The target is a SnoaL-like polyketide cyclase. Its site combines a proline-containing loop, a neighbouring helix and nearby side chains, and the binder is a 116-residue nanobody. All structures and binding outcomes here are computed, not measured in a lab.

Target: MNRAENNTAIMKQFEIMINTADEALSRKLISEKASFFTPASPVPLYGGKGYLSVVHWMRQGFSDVQWKLEEMVAAEDKVAVRWTMTGTHDGDFLGIKATGKKISVCVMNFYYFDEDGKISNDIAAEGMIGILRGIGAMDR

Starting nanobody: EVQLVESGGGLVQPGRSLTLSCAASGFTVRNHFTGWYRQAPGKQRELVAAIFPGVSQYADSVKGRFTISRDNAKNSIYLQMNSLRPEDTALYYCAAYIILELKLYWGQGTQVTVSS

Folding the sequences together gives this model.
Amino acid sequence: MNRAENNTAIMKQFEIMINTADEALSRKLISEKASFFTPASPVPLYGGKGYLSVVHWMRQGFSDVQWKLEEMVAAEDKVAVRWTMTGTHDGDFLGIKATGKKISVCVMNFYYFDEDGKISNDIAAEGMIGILRGIGAMDR
Amino acid sequence: EVQLVESGGGLVQPGRSLTLSCAASGFTVRNHFTGWYRQAPGKQRELVAAIFPGVSQYADSVKGRFTISRDNAKNSIYLQMNSLRPEDTALYYCAAYIILELKLYWGQGTQVTVSS
Repeated sequence: MNRAENNTAIMKQFEIMINTADEALSRKLISEKASFFTPASPVPLYGGKGYLSVVHWMRQGFSDVQWKLEEMVAAEDKVAVRWTMTGTHDGDFLGIKATGKKISVCVMNFYYFDEDGKISNDIAAEGMIGILRGIGAMDR
Repeated sequence: EVQLVESGGGLVQPGRSLTLSCAASGFTVRNHFTGWYRQAPGKQRELVAAIFPGVSQYADSVKGRFTISRDNAKNSIYLQMNSLRPEDTALYYCAAYIILELKLYWGQGTQVTVSS
């Protein structure tokens, strides 16, 4: 199996990992030195626990949150993934009390792989929210 | 309004322990990045310890000596500081990151002085 095919297989396990919050899988798939930037933290979060902390955070507001892997484009050192993220807003999130509303959101990430074949970091699309924050349109 | 009130600072001898407390209001510590920063005279403020759902992270200089914790029922965070050293002397700030504002909020700080 070439590196691109192996990286694709890893992303299929990654889908299981994030949908089950599986710590053992996170240690298997994610480098301990991996760093992840998330809007919820002013500093990077590290390793499999760092990545799963974002899943746990999402589950606080959306106890049924799921990511569906829609498509992938794989290379030797990276995979681009398109996800559909769904959930029901059933808990406090960002200071907003549960609305009961359902979400269905397109999520896109690049995942990078180190020489040991483990995920070493990701880059998430910000989209229009990044623009609005940049010009101050989301200030209170 | 977001408020953070630190307590528990003081003068202690090297090798001793101290617990800092931070009472938060205006947001829920359970679902926000919170932590402790410190600032020694003439130095920049630096992150000491942070907590977020399912993870705690520490500056290398305090690993193994300091422990951050959270009490969601009291909406509070704590810093247990063991084996204190003179270089831990600083003003310690409780901090919270409010995502929609892209802003770290700070308390007024509590002084920790480690001296013989």

Numbering runs sequentially along each chain, without an antibody scheme. On the target, the loop spans P39 to Y46 and the helix presents K49 to Q60, with L94 and R133 also in reach.

What does Y97W do in the binder's CDR3, where tyrosine lies against target A40, S41 and P42?

Prediction: The variant ranks better and becomes the working design. Tryptophan keeps those contacts and adds a hydrogen bond to the backbone of target P39. Its broad ring and NH donor probably suit this loop together.

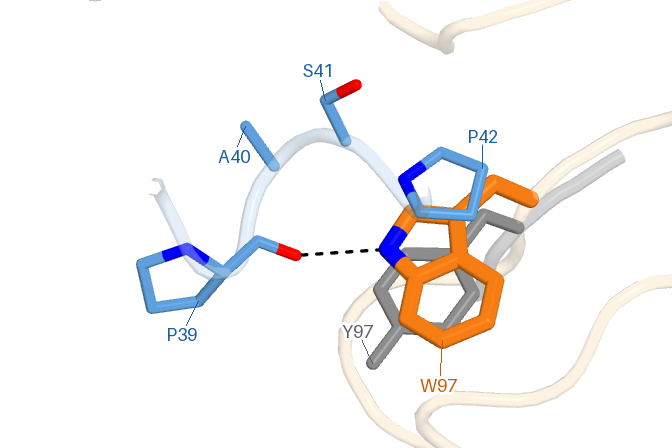
Y97W beside target P39 to P42, with the old side chain gray, the new one orange and target residues blue. Each close-up shows one of several predicted models, with close polar atoms joined by dashes; only those that persist from model to model count as bonds in the text.

Binder L102 touches target R133. How does L102F fare?

Prediction: The ranking is about the same, so leucine stays. Phenylalanine meets the same arginine, apparently to no extra benefit.

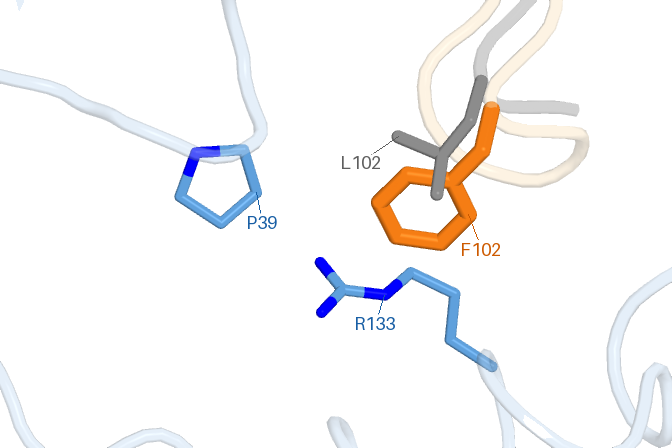
L102F with target P39 and R133.

What happens with L100A, which trims a binder leucine resting on target L94?

Prediction: Little changes, and L100 is retained. Alanine has no steady contact with the target, while binder I99 picks up target P39. The leucine's contact seems dispensable.

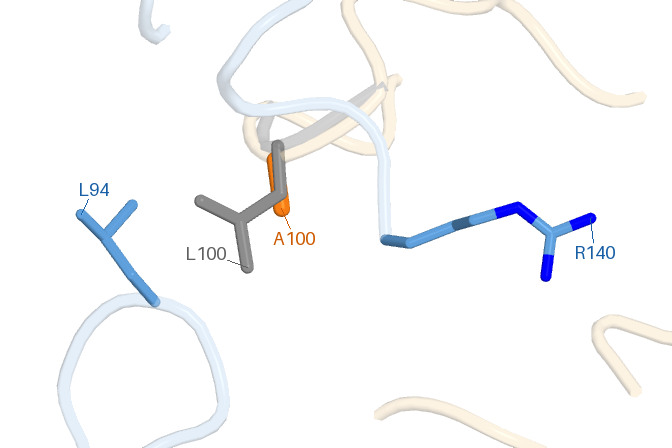
L100A with target L94 and R140.

In CDR2, binder F52 sits among target A40, L45, S53 and W57. What does F52T do?

Prediction: It is predicted to weaken binding. Threonine hydrogen-bonds to target S53 and still touches W57, but gives up A40 and L45, and neighbouring contacts shift. A small polar group probably cannot replace a ring bridging loop and helix.

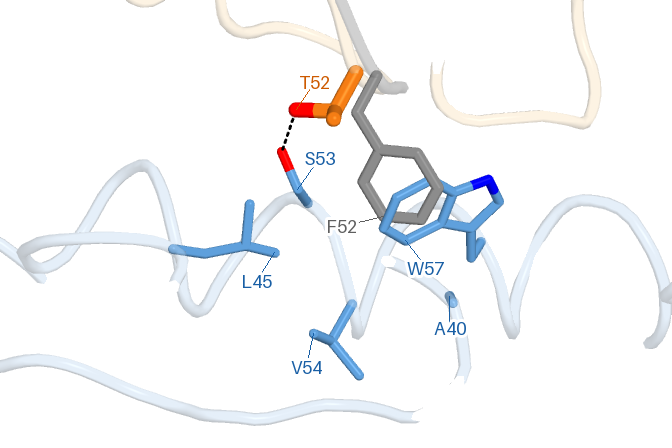
F52T with target A40, L45, S53, V54 and W57.

Binder W97 covers target A40 to P42 and hydrogen-bonds to the P39 backbone. How does W97Q compare?

Prediction: This variant ranks far worse. Glutamine preserves the hydrogen bond but lies against only P42, suggesting that the bond is insufficient without the ring.

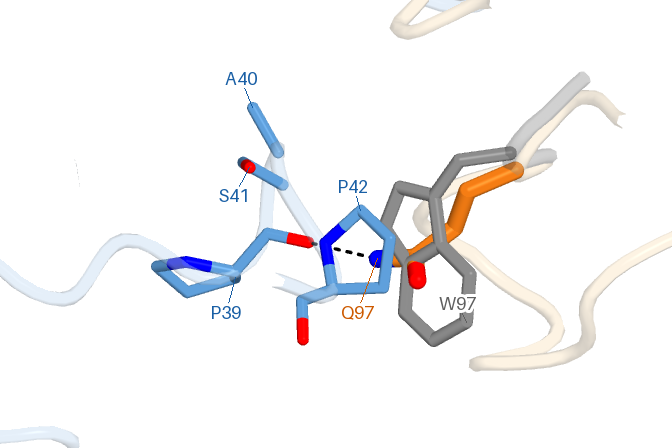
W97Q with target P39 to P42.

Binder F33, in CDR1, touches target S41, P42 and V43, while binder L102 meets target R133. What about F33V with L102V?

Prediction: The pair ranks far worse, and the nanobody cannot be placed reliably on the target. Losing the ring at 33 is a plausible cause, but the two changes cannot be separated.

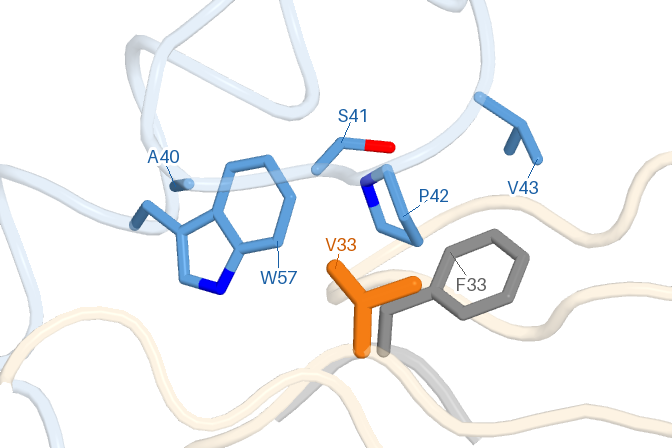
F33V with target A40 to V43 and W57.

Binder N31 hydrogen-bonds to target D92 and, through its own backbone, to target W57. What follows from N31R?

Prediction: Binding is predicted to weaken. Arginine keeps the W57 bond, forms a salt bridge with D92 and bonds to the backbones of target Q60 and D92. These richer contacts do not explain the result.

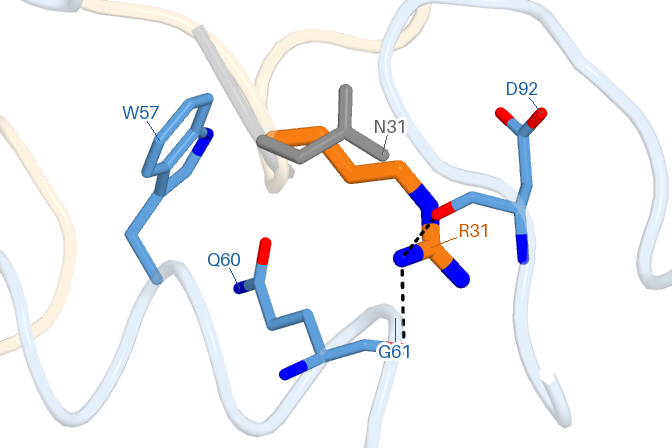
N31R with target W57, Q60, G61 and D92.

How does W97F fare, replacing the binder tryptophan that bonds to target P39 and covers A40 to P42?

Prediction: It ranks worse. Phenylalanine covers the same stretch but has no side-chain donor, so the missing hydrogen bond and smaller ring are likely reasons.

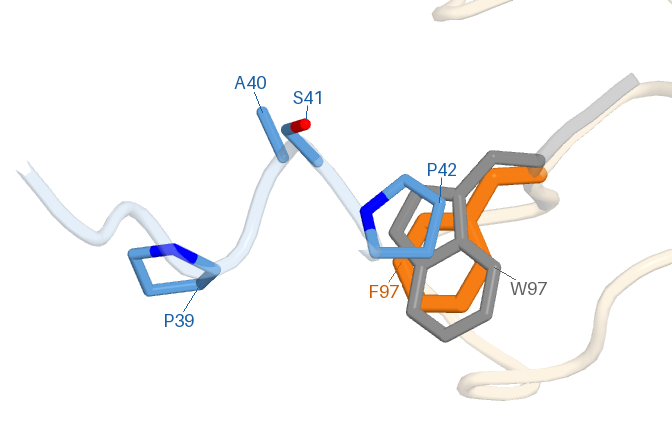
W97F with target P39 to P42.

And W97M, which puts a flexible chain where that tryptophan meets the target loop?

Prediction: Methionine ranks far worse, touching only target P42. Together with glutamine, it suggests that this position needs a flat aromatic face, beyond simple hydrophobicity.

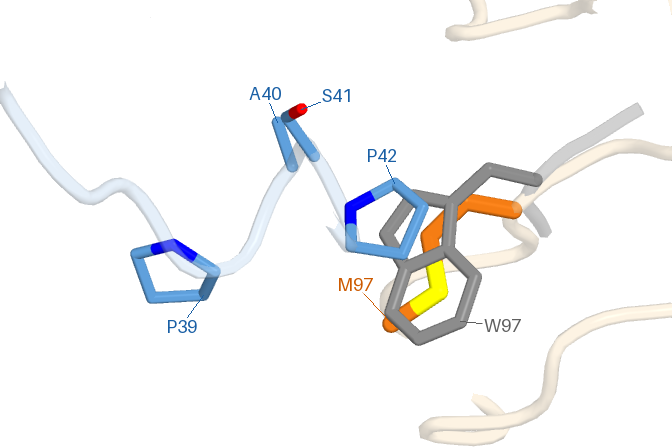
W97M with target P39 to P42.

What does F33W do to the binder ring lying on target S41, P42 and V43?

Prediction: The change is predicted to strengthen binding and joins W97 in the working design. Tryptophan holds the same contacts and adds a hydrogen bond to target S41. Again, the loop appears to favor a ring carrying a donor.

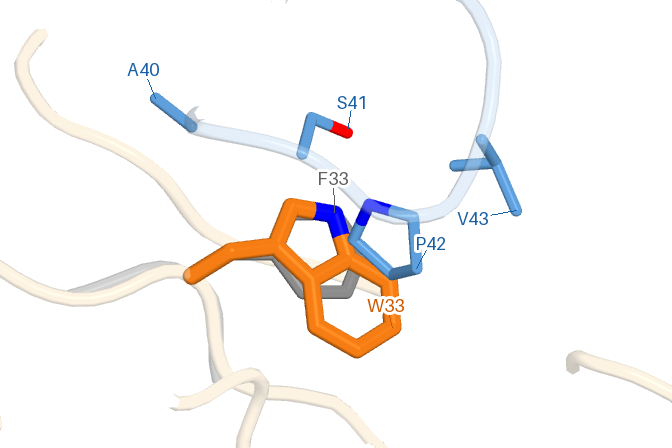
F33W with target A40 to V43.

Binder I99 touches target A40, W57 and L94, and binder L102 touches target R133. How do I99L and L102W do together?

Prediction: They rank better, and both are carried forward. L99 trades target A40 for P39, and W102 reaches P39 as well as R133. Binder N31 also gains a hydrogen bond to target Q60, and binder H32 meets target L94. Enclosing P39 may help, though neither change can take the credit alone.

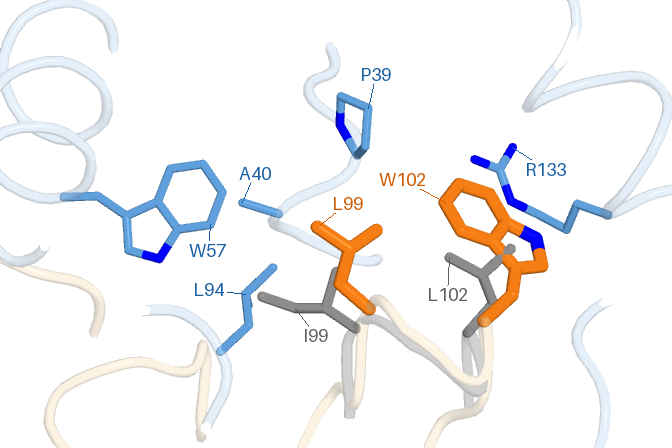
I99L and L102W with target P39, A40, W57, L94 and R133.

Binder W33 spans target S41 to V43 and hydrogen-bonds to S41. What is the effect of W33L?

Prediction: Leucine ranks worse. It still touches S41 and P42 but loses V43 and the hydrogen bond, probably because it is shorter and lacks a donor.

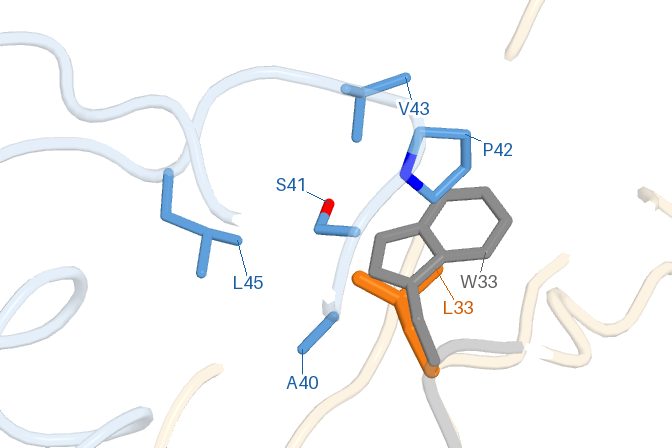
W33L with target A40 to V43 and L45.

Binder P53 rests against target H56 and W57. What does P53A do?

Prediction: The ranking holds roughly level, and proline stays. Alanine keeps those contacts and adds target S53, while binder Q57 loses its links to target P44, L45 and Y46. The gain and losses may cancel.

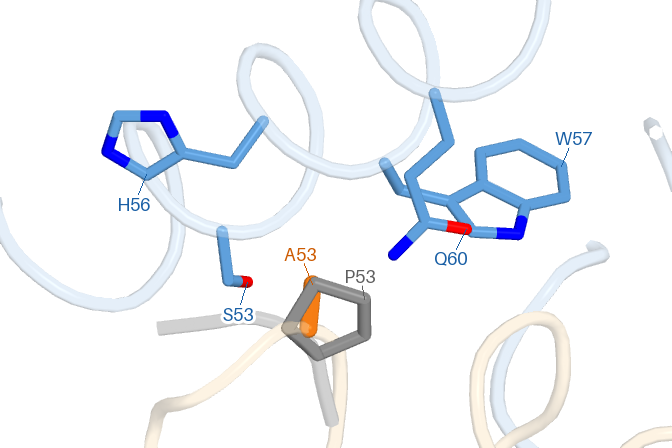
P53A with target S53, H56, W57 and Q60.

Binder F52 contacts target A40, L45, S53 and W57, while binder G54 only grazes target H56. What about F52Y with G54L?

Prediction: The variant ranks far worse. Y52 adds target V54, and L54 lies along target L52, S53 and H56, with a backbone hydrogen bond to S53. Binder Q57 loses its bond to target Y46. Burying tyrosine's hydroxyl could be costly, but the contacts do not settle the cause, and neither change is tested alone.

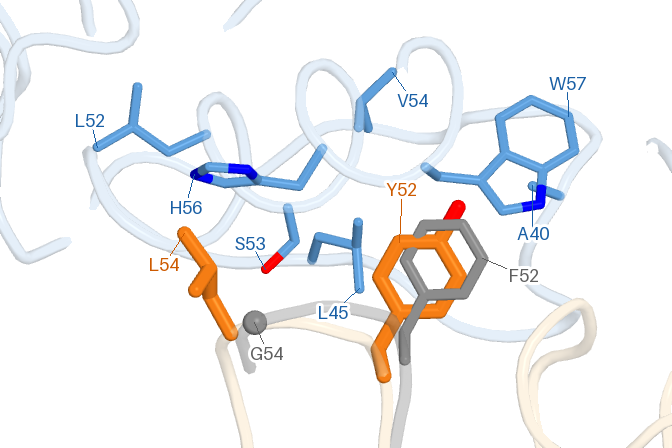
F52Y and G54L with target A40, L45, L52, S53, V54, H56 and W57.

Along the target helix, binder P53 touches H56 and W57, binder G54 skims H56, and binder V55 meets K49 and S53. In CDR3, L104 just brushes target P42. What comes of combining P53A, G54I, V55T and L104M?

Prediction: The combination is predicted to strengthen binding, and all four changes enter the working design. A53 touches target S53, I54 covers target L52, S53 and H56, and M104 settles against target P42. T55 keeps target K49 and hydrogen-bonds to target S53, as do the backbones of binder residues 52, 54 and 55. Binder Q57 lets go of target L45 and Y46. The network around the serine may outweigh that loss, though no single change can be credited.

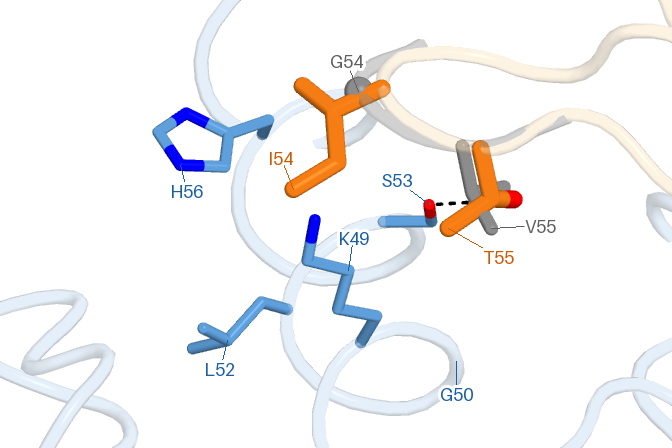
V55T and G54I with target K49, G50, L52, S53 and H56.

Binder A53 now touches target S53, and binder L99 meets target P39, W57 and L94. How do A53P and L99F fare?

Prediction: The pair ranks worse and is dropped. P53 contacts target W57 instead of S53, while F99 loses W57. Binder F52 gains target V54, but W33 loses its hydrogen bond to target S41, and T55 its backbone bond to target S53. Either added stiffness or added bulk might disturb the fit.

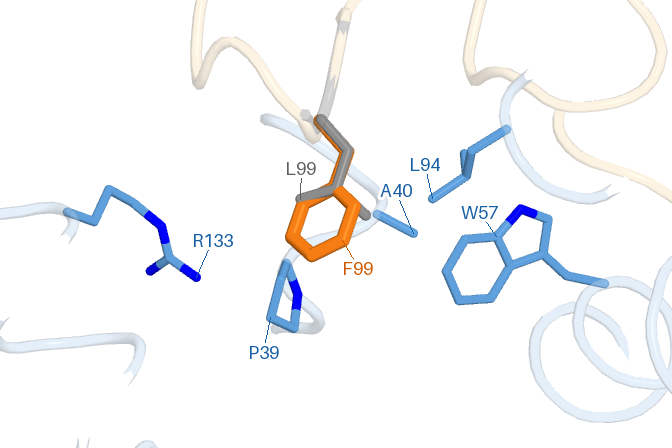
L99F with target P39, A40, W57, L94 and R133.

The best design carries F33W, P53A, G54I, V55T, Y97W, I99L, L102W and L104M. It ranks far better than the start, and its interface is predicted with confidence.

Final nanobody: EVQLVESGGGLVQPGRSLTLSCAASGFTVRNHWTGWYRQAPGKQRELVAAIFAITSQYADSVKGRFTISRDNAKNSIYLQMNSLRPEDTALYYCAAWILLEWKMYWGQGTQVTVSS

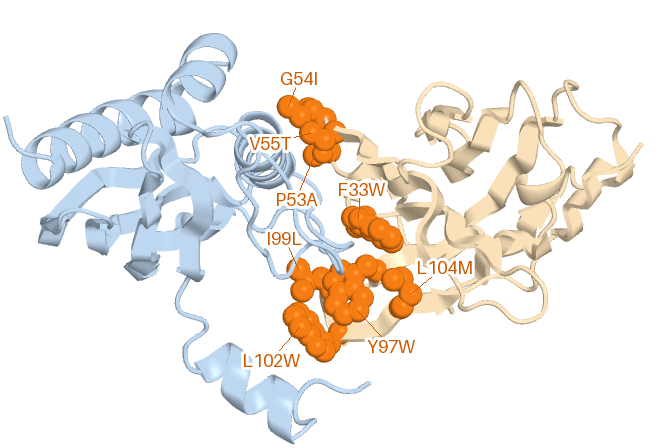
The final complex, with the target pale blue, the binder pale orange and side chains that differ from the start as orange spheres.

The predictions most clearly favor tryptophan at binder positions 33 and 97, where it both covers and hydrogen-bonds to the target's P39 to V43 loop. They favor keeping phenylalanine at 52, between loop and helix. Binder A53, I54 and T55 around target S53, together with M104 on target P42, are supported as a group, as are L99 and W102 around target P39. Binder position 100 tolerates alanine.

The predictions argue against smaller side chains at 33 and 97, especially non-aromatic ones at 97, and against threonine at 52, arginine at 31, F52Y with G54L, and A53P with L99F. Extra contacts alone do not ensure stronger predicted binding: this target appears to reward hydrogen bonds most when aromatic packing is preserved.